Researcher: What kind of surface does the binder cover on this target, a DUF3850 domain-containing protein?

Modeller: A patch of beta strands and neighbouring loops, bearing aromatic, acidic and small polar side chains.

Researcher: Here is the target: MTIEQLNYLLRKELYAIKNHKDNIDRIKKEYFDSNYGLKEGDKIRILHEAGDEMIGFLKKVEVCEDGDLYLTIQKQNEKGDRGRGIWNMYLSSKSIKIEKCV

And the starting nanobody: QVQLVETGGGLVQAGGSLRLSCAASGRYVDGLPMAWFRQAPGTEREFVALITEFGKAYYADSVKGRFVISRDNDKNMAYLQMNSLKSEDTAIYYCGAMRTFSSKGYDKAEGYDYWGQGTQVTVSS

Computed backbone of the complex, before any changes:
């Protein structure tokens, strides 16, 4: 096996890995889109079971392998616009409610 | 996937103070609710304090006014400042974390998904 053959075969495998990763991301997005009326950039309200409320902008959603969500939320500032602060949290359908702000 | 490491335990005189630290590392650790439990020999793990993702603190009645829980979300650290220590506070202190806060289970050990190895606090009279 030449170094050129080695490089070709490894690049082929890396491309296949990328395609599988892209498919996983697509499947996770379809799950999120079908179960939540939200998208990145939306202004959201999060109601915690403890009675606490958080308002921010949905920056990133990660769908975990068990179906839980891990959210990245940009905090609002005092004017209700995008602020500098970031919140991360897990979301459970039983413990936390999310709704889109109008 | 999540590791919790406690530090800051030791021997202290009654009336003294200690500060415990818990470092969270791994995937998806930012913003976890974090808690302290303690266990004396021959007892079950006892709830001490919890700080939620939103920074709201909960305390066991036995430590209210003496202990303060806090967090540093940038470093994924939780801290327990223990003041006015008593001999009854002698225990192994465990850091715990959960994925989401539960108002009905935050004071129960079985509600926690991750645990540290513990750090010994000994209060001498």
């Amino acid at each position: 096996m030449t170094i050129e053959q080695l490089n070709y075969l490894l690049r082929k495998e890396l491309y296949a890995i990328k395609n599988h990763k892209d498919n996983i991301d697509r499947i996770k997005k379809e799950y999120f889109d079908s179960n939540y009326g939200l998208k990145e950039g939306d202004k959201i309200r999060i109601l915690h079971e403890a009675g606490d409320e958080m308002i921010g902008f949905l920056k990133k959603v990660e769908v975990c392998e068990d179906g839980d969500l891990y959210l990245t939320i940009q905090k609002q500032n005092e004017k209700g616009d995008r602020g500098r602060g970031i919140w991360n949290m897990y979301l459970s359908s039983k413990s936390i409610k999310i709704e889109k702000c109008v | 996937q999540v590791q919790l490491v406690e530090t800051g335990g030791g021997l202290v005189q009654a009336g003294g103070s200690l500060r415990l630290s818990c470092a969270a590392s791994g995937r998806y650790v930012d913003g976890l609710p974090m808690a302290w439990f303690r266990q004396a020999p021959g007892t079950e793990r006892e709830f001490v304090a919890l700080i939620t993702e939103f920074g709201k603190a909960y305390y066991a009645d036995s430590v209210k006014g003496r202990f303060v829980i806090s967090r540093d979300n940038d470093k994924n650290m939780a801290y327990l400042q223990m003041n006015s220590l008593k001999s009854e506070d002698t225990a192994i202190y465990y850091c715990g974390a959960m994925r989401t806060f539960s108002s009905k289970g935050y004071d129960k050990a079985e509600g926690y998904d991750y645990w540290g190895q513990g750090t010994q606090v000994t209060v001498s009279s």

Numbering is sequential along each chain, not by an antibody scheme. CDR1, CDR2 and CDR3 are the nanobody's binding loops.

Modeller: All structures and effects here are computed from how the modelled interface scores, and none is measured experimentally. Each step mutates the binder and is compared with the incumbent, the best design so far. The starting design has no reliable placement on the target.

Researcher: We begin with Gly31→Glu in CDR1, Tyr58→Ile in CDR2 and Phe101→Tyr in CDR3, none with known contacts. What happens?

Modeller: Predicted binding is weaker, so the start remains the incumbent. The variant has no reliable placement either, leaving no contacts to explain the difference.

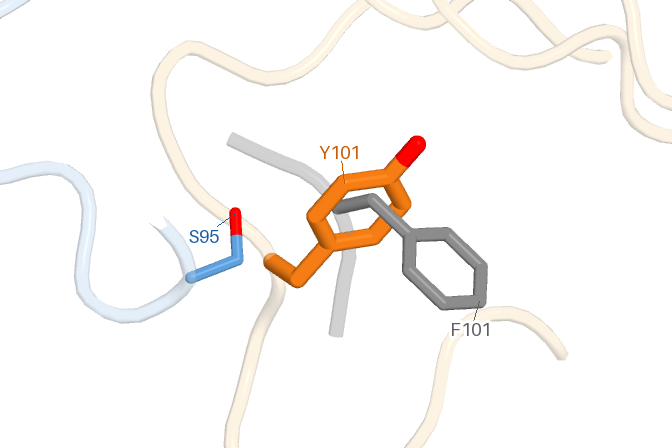
Phe101→Tyr near target Ser95, with the old binder laid onto the new pose; close-ups show the old side chain in gray, the new in orange and target residues in blue. In every panel, a dashed line is a polar contact in that particular model; the description keeps to bonds found in a majority of the models.

Researcher: What about Asp30→Leu in CDR1 and Ser103→Gln in CDR3, again without known contacts?

Modeller: Predicted binding is improved, and both carry forward. A definite pose appears: Leu30 rests against target Asn88 and Gln103 against target Glu49, while their backbones hydrogen-bond to target Tyr70 and Glu49 respectively. Removing a negative charge may suit this acidic surface, though neither mutation is isolated.

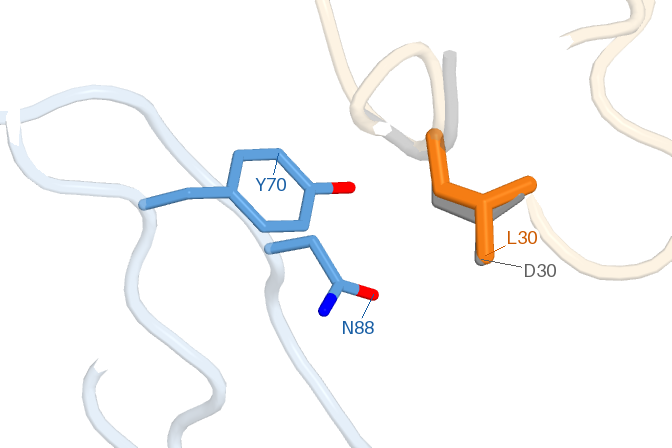
Asp30→Leu with target Tyr70 and Asn88.

Researcher: Next come Glu53→Ser, Lys56→Tyr and Thr100→Glu. In CDR2, Glu53 touches and hydrogen-bonds to target His48, and Lys56 bonds to the backbone of target Ala50. In CDR3, Thr100 lies against target Tyr90 and Ser92 and bonds to Ser95.

Modeller: Predicted binding is much weaker, and the pose becomes uncertain. Trading a positive charge for a negative one may be costly here, but three contacting residues change together.

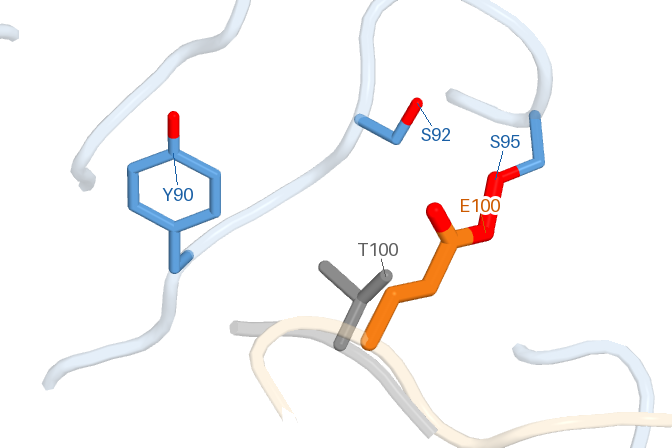
Thr100→Glu with target Tyr90, Ser92 and Ser95.

Researcher: And Tyr28→Asp with Thr52→Gly? Tyr28, in CDR1, leans on target Glu62, Cys64, Tyr70 and Tyr90, its backbone hydrogen-bonding to Tyr90. Thr52, in CDR2, has no lasting contact.

Modeller: The pair greatly reduces predicted binding and leaves no dependable pose. Aspartate probably covers too little of that patch and repels target Glu62; glycine may also loosen CDR2.

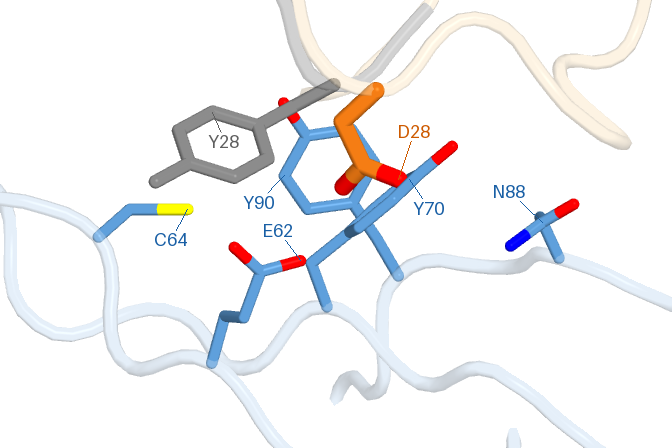
Tyr28→Asp laid onto the earlier pose, with target Glu62, Cys64, Tyr70 and Tyr90.

Researcher: Suppose we take Tyr28→Arg at that same patch, plus Lys56→Arg, where the lysine bonds to target Ala50's backbone.

Modeller: Predicted binding is stronger, making this the incumbent. Arg28 still lies along target Cys64, Tyr70 and Tyr90 and adds salt bridges to Glu62 and Glu65, despite the like charge of target Lys28 nearby. Arg56 forms a salt bridge with target Asp52. Arginine's long stem and charged tip plausibly suit aromatic surface edged with acids.

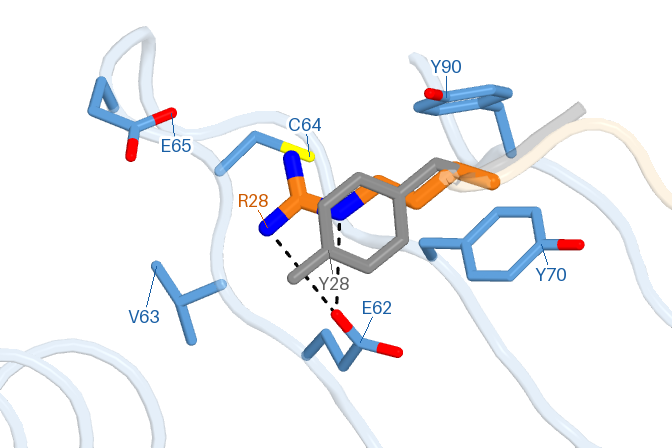
Tyr28→Arg with target Glu62, Cys64, Glu65, Tyr70 and Tyr90.

Researcher: In CDR1, Arg27 only grazes target Glu65, and Gly31 target Asn88. How do Arg27→Met and Gly31→Ser fare?

Modeller: Predicted binding is sharply reduced, with no clear docking position. Such faint contacts don't explain it. The loop may need glycine's flexibility, or the positive charge may help at a distance.

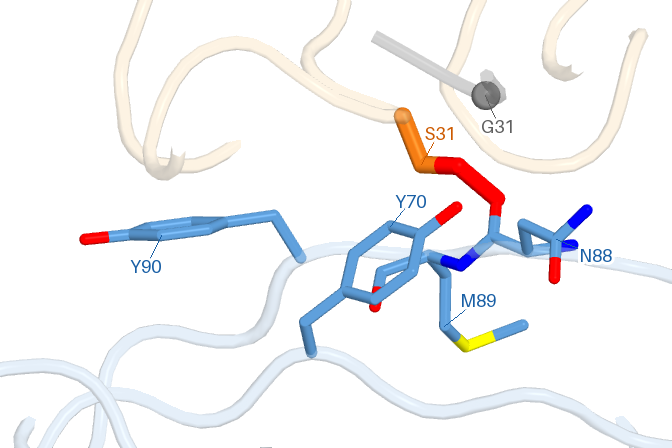
Gly31→Ser with target Tyr70, Asn88, Met89 and Tyr90.

Researcher: Then Gly31→Gln, at that light contact with target Asn88, and Phe101→Thr. Phe101 sits against target His48 and hydrogen-bonds to it through its own backbone.

Modeller: This step gives far weaker predicted binding and an unresolved pose. Threonine lacks a ring to lay against the histidine, although losing the glycine could matter as much.

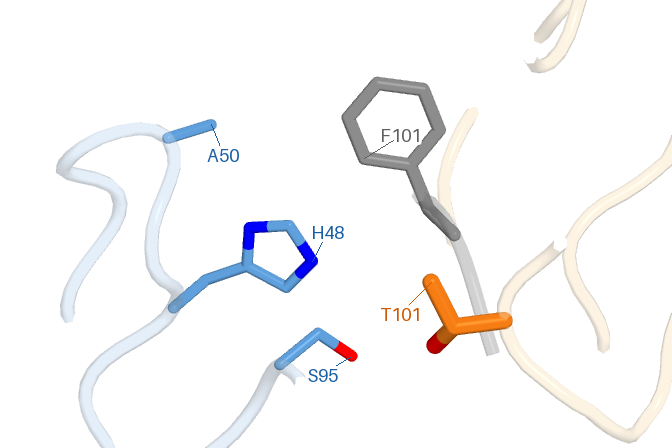
Phe101→Thr laid onto the earlier pose, with target His48, Ala50 and Ser95.

Researcher: What of two reversions, Arg28→Tyr and Gln103→Ser? Arg28 pairs with target Glu62 and Glu65 over the aromatic patch, and Gln103 now touches target Ala50.

Modeller: Predicted binding is reduced, so the incumbent stays. Tyr28 covers the patch without salt bridges, and Ser103 only brushes target Glu49. Those losses probably outweigh Thr100's added contact with target Ser92.

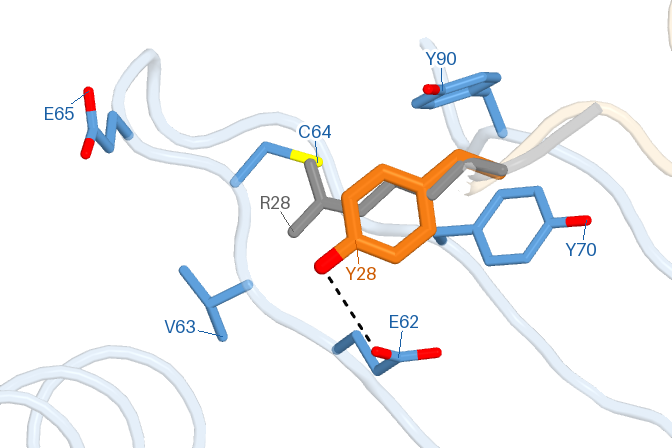
Arg28→Tyr with target Glu62, Cys64, Glu65, Tyr70 and Tyr90.

Researcher: Now Ser102→Glu and Gln103→Leu in CDR3. The serine skims target Glu49, and the glutamine meets target Ala50.

Modeller: Together they improve predicted binding and are kept. Glu102 hydrogen-bonds to target Ser93 and Ser95, and Leu103 rests on Ala50, though Thr100 loses touch with target Tyr90. Glutamate's reach may suit the serine hydroxyls, and leucine the alanine's methyl group.

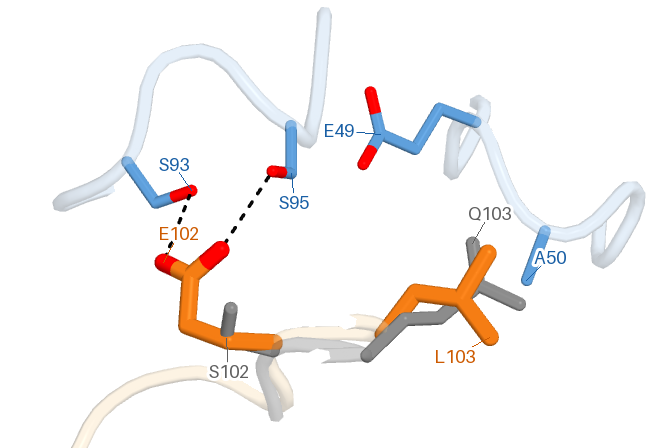
Ser102→Glu and Gln103→Leu with target Glu49, Ala50, Ser93 and Ser95.

Researcher: Consider Arg28→Tyr, Arg56→Tyr and Phe101→Ile. The arginines pair with target Glu62, Glu65 and Asp52, and the ring lies on target His48.

Modeller: Predicted binding becomes much weaker, and the binder has no settled position. Each loop gives up a charge pair or ring contact, so the losses may compound.

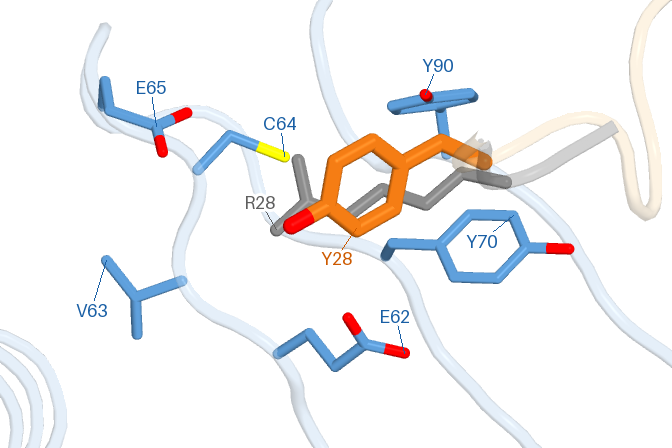
Arg28→Tyr laid onto the earlier pose, with target Glu62, Glu65, Tyr70 and Tyr90.

Researcher: How about Val29→Ser and Thr100→Gly? Val29, in CDR1, lightly contacts target Tyr70. Thr100 hydrogen-bonds to target Ser92 and touches Ile96.

Modeller: Predicted binding is essentially unchanged, and the incumbent stands. Ser29 keeps the faint contact, Gly100 just reaches target Ser92, and binder Glu53 leaves target Met89. Neither original side chain seems essential, unless the effects cancel.

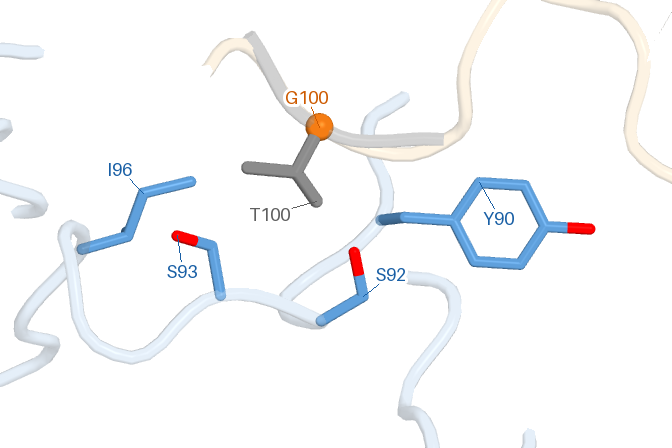
Thr100→Gly with target Tyr90, Ser92, Ser93 and Ile96.

Researcher: Take Gly31→Ala, Arg99→Met and Phe101→Trp. Gly31 grazes target Asn88 and Phe101 meets target His48. Arg99, in CDR3, forms salt bridges with target Asp66 and Asp68 and lies against Tyr90.

Modeller: Predicted binding is greatly reduced. The pose shifts, bringing new contacts: Ala31 touches target Trp87 and bonds backbone to backbone with Asn88, while Trp101 adds a hydrogen bond to target His48 and reaches Ala50. Met99 keeps target Tyr90 but cannot pair with the aspartates, and Arg28 loses target Cys64 and Glu65. The added contacts apparently cannot replace those charge pairs.

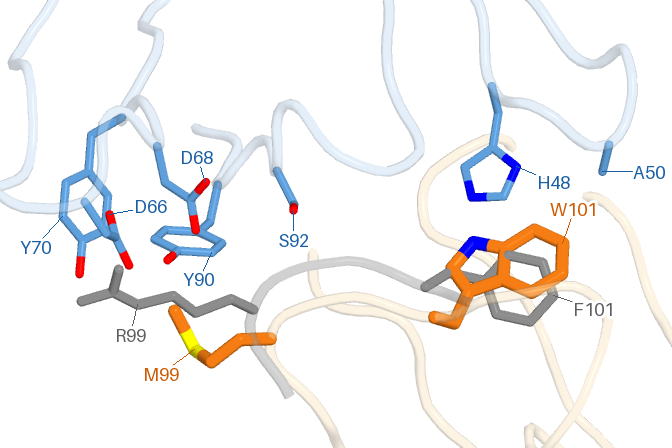
Arg99→Met and Phe101→Trp with target His48, Ala50, Asp66, Asp68 and Tyr90.

Researcher: In CDR2, Glu53 rests on target Met89, and Tyr58 brushes target Ala50. What do Glu53→Gln and Tyr58→Lys do?

Modeller: They leave predicted binding far weaker, with no trustworthy pose. The contacts offer little explanation; perhaps Tyr58 supports the loop's shape.

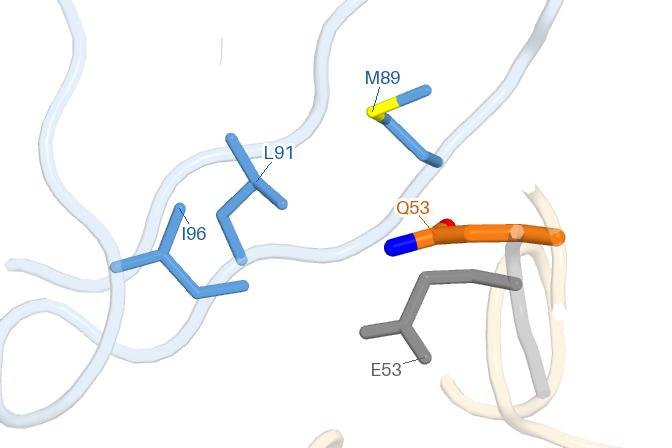
Glu53→Gln with target Met89, Leu91 and Ile96.

Researcher: Next are Pro33→Asp, Glu53→Asn and Phe101→Tyr. Pro33, in CDR1, has no regular contact, while the other two touch target Met89 and His48 respectively.

Modeller: Predicted binding is stronger, and all three enter the incumbent. Asn53 meets target Trp87 and hydrogen-bonds to Asn88's backbone. Tyr101 stays on target His48 and adds a backbone hydrogen bond to Ser95. Asp33 makes no lasting contact.

Nearby, binder Phe54 moves from target Met54 and Met89 to Trp87. Thr100 and Leu103 gain hydrogen bonds to target Tyr90 and Glu49 respectively, while Glu102 loses its bond to Ser95. The loops may simply fit better, but no one mutation earns the credit.

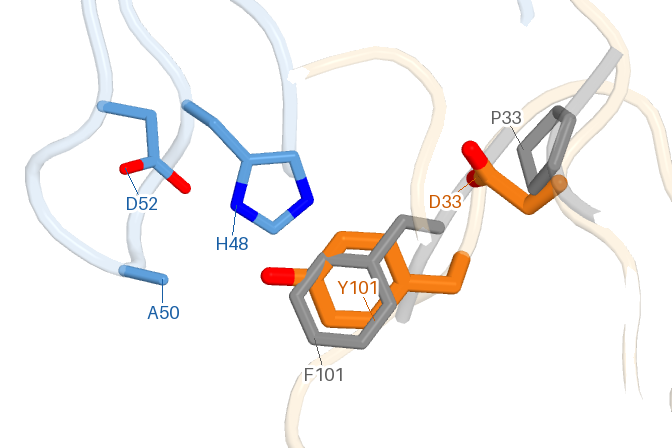
Phe101→Tyr and Pro33→Asp with target His48, Ala50 and Asp52.

Researcher: What about Arg56→Asp and Arg99→Glu? Arg56 pairs with target Asp52, and touches and hydrogen-bonds to Ala50. Arg99 pairs with target Asp66 and Asp68 beside Tyr90 and Ser92.

Modeller: Predicted binding is drastically reduced, and no convincing pose remains. Both reversals would put acids opposite acids, so repulsion is the likely cause.

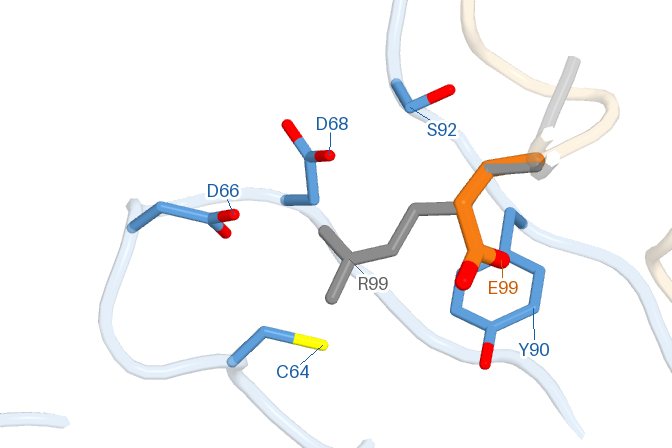
Arg99→Glu laid onto the earlier pose, with target Asp66, Asp68, Tyr90 and Ser92.

Researcher: And Arg56→Gln, Tyr58→Leu and Glu102→Gln? Arg56 holds target Ala50 and Asp52, Tyr58 skims Ala50, and Glu102 rests against target Ser95.

Modeller: The result is much weaker predicted binding and an uncertain placement. Neutral glutamine cannot form Arg56's salt bridge, though the other mutations may contribute.

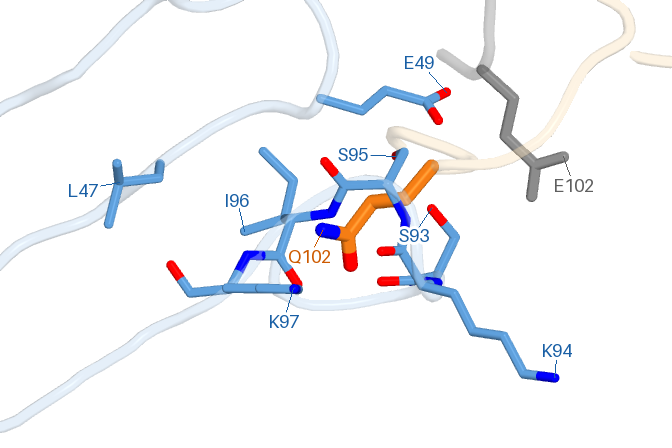
Glu102→Gln laid onto the earlier pose, with target Glu49, Ser93, Lys94 and Ser95.

Researcher: Suppose we use Arg28→Phe and Arg56→Ile. Arg28 pairs with target Glu62 and covers Cys64, Tyr70 and Tyr90; Arg56 pairs with target Asp52.

Modeller: Predicted binding is heavily reduced, and the pose is unresolved. Hydrophobic bulk apparently cannot stand in for both charges. Tyrosine at 28 supports a pose in earlier steps, so position 56 may account for much of this.

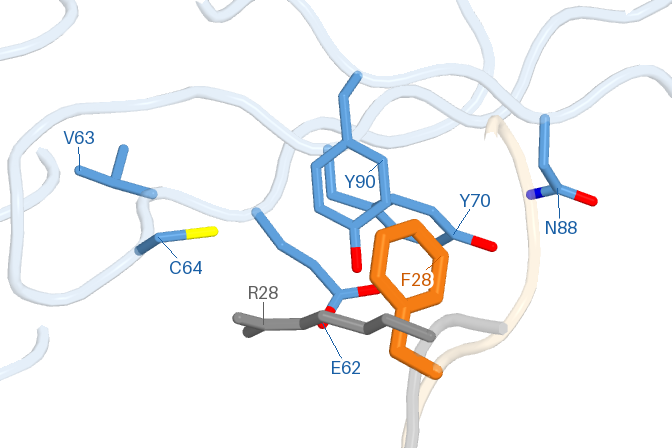
Arg28→Phe laid onto the earlier pose, with target Glu62, Cys64, Tyr70 and Tyr90.

Researcher: Then Arg28→Gly and Arg56→His at those same contacts, with Leu103→Asp. Leu103 lies against target Glu49 and Ala50, its backbone bonding to Glu49.

Modeller: Here predicted binding is far weaker, without a credible pose. Glycine would leave the aromatic patch bare, histidine is short and mostly neutral, and aspartate would face target Glu49. Any of these could contribute.

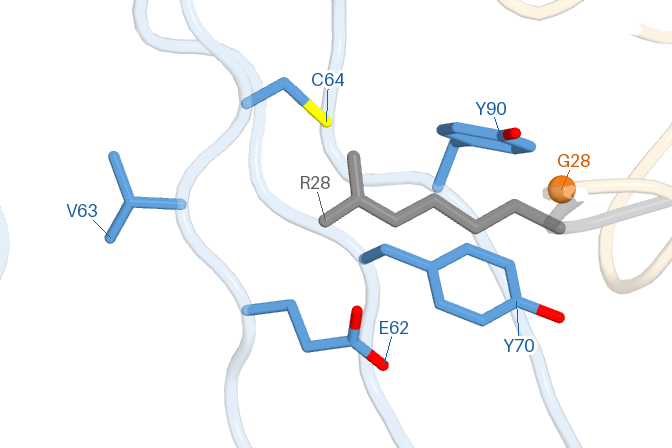
Arg28→Gly laid onto the earlier pose, with target Glu62, Cys64, Tyr70 and Tyr90.

Researcher: How do Leu30→Ser and Glu102→Asp compare? Leu30 touches target Asn88 and bonds through its backbone to Tyr70, while Glu102 sits against target Ser95.

Modeller: Predicted binding is markedly reduced. Ser30 hydrogen-bonds to target Tyr70 but no longer covers Asn88, and Asp102 lies near the like charge of target Glu49. Binder Arg27 gains target Asp66 and Tyr90, while Arg99 loses its salt bridge to Asp66 and Thr100 its bond to Tyr90. Shorter side chains probably cost coverage and misplace the acid.

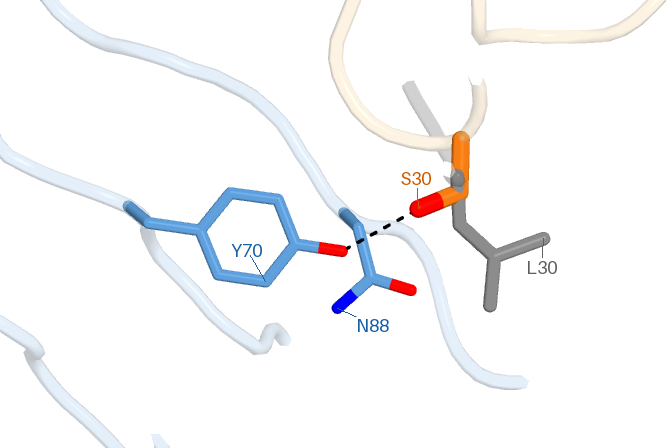
Leu30→Ser with target Tyr70 and Asn88.

Researcher: Which design comes out best overall?

Modeller: The incumbent carrying Tyr28→Arg, Asp30→Leu, Pro33→Asp, Glu53→Asn, Lys56→Arg, Phe101→Tyr, Ser102→Glu and Ser103→Leu. Its predicted binding is far stronger than the start's, and its interface is modelled with confidence.

Its sequence is: QVQLVETGGGLVQAGGSLRLSCAASGRRVLGLDMAWFRQAPGTEREFVALITNFGRAYYADSVKGRFVISRDNDKNMAYLQMNSLKSEDTAIYYCGAMRTYELKGYDKAEGYDYWGQGTQVTVSS

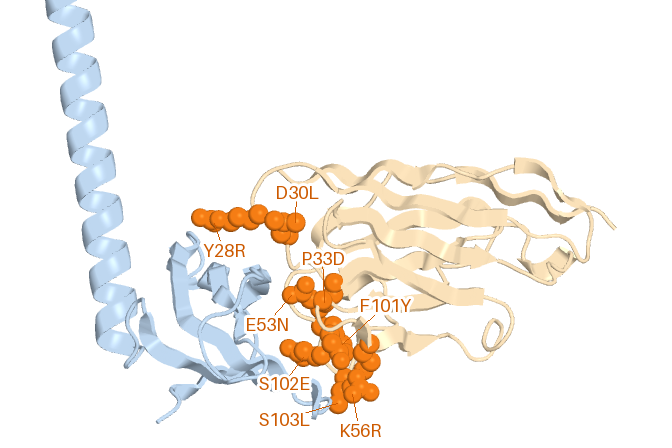
The whole final complex, with the target pale blue, the binder pale orange and side chains that differ from the start as orange spheres.

Researcher: So what does this target want from a binder?

Modeller: The predictions favor long, positive side chains at three acidic sites: binder Arg28 at target Glu62, Arg56 at Asp52, and Arg99 at Asp66 and Asp68. Arg28 and Arg99 also lie against target Tyr90, as does binder Leu32.

Around these, they favor aromatic rings at binder positions 54 and 101, both against target His48, with Phe54 also covering target Trp87 and Ile96. Leucines at binder 30 and 103 suit target Asn88 and Ala50. Among the binder's polar residues, Asn53 bonds to the target's backbone at Asn88, and Glu102 reaches target Ser95. Positions 29 and 100 look more forgiving of small replacements.

The predictions disfavor removing or reversing the three positive charges, and placing short acids near target Glu49 or Glu62. Every variant replacing binder Gly31 or Tyr58 also has weaker predicted binding, despite their faint contacts. Since mutations always come in groups, these preferences are inferences about individual positions.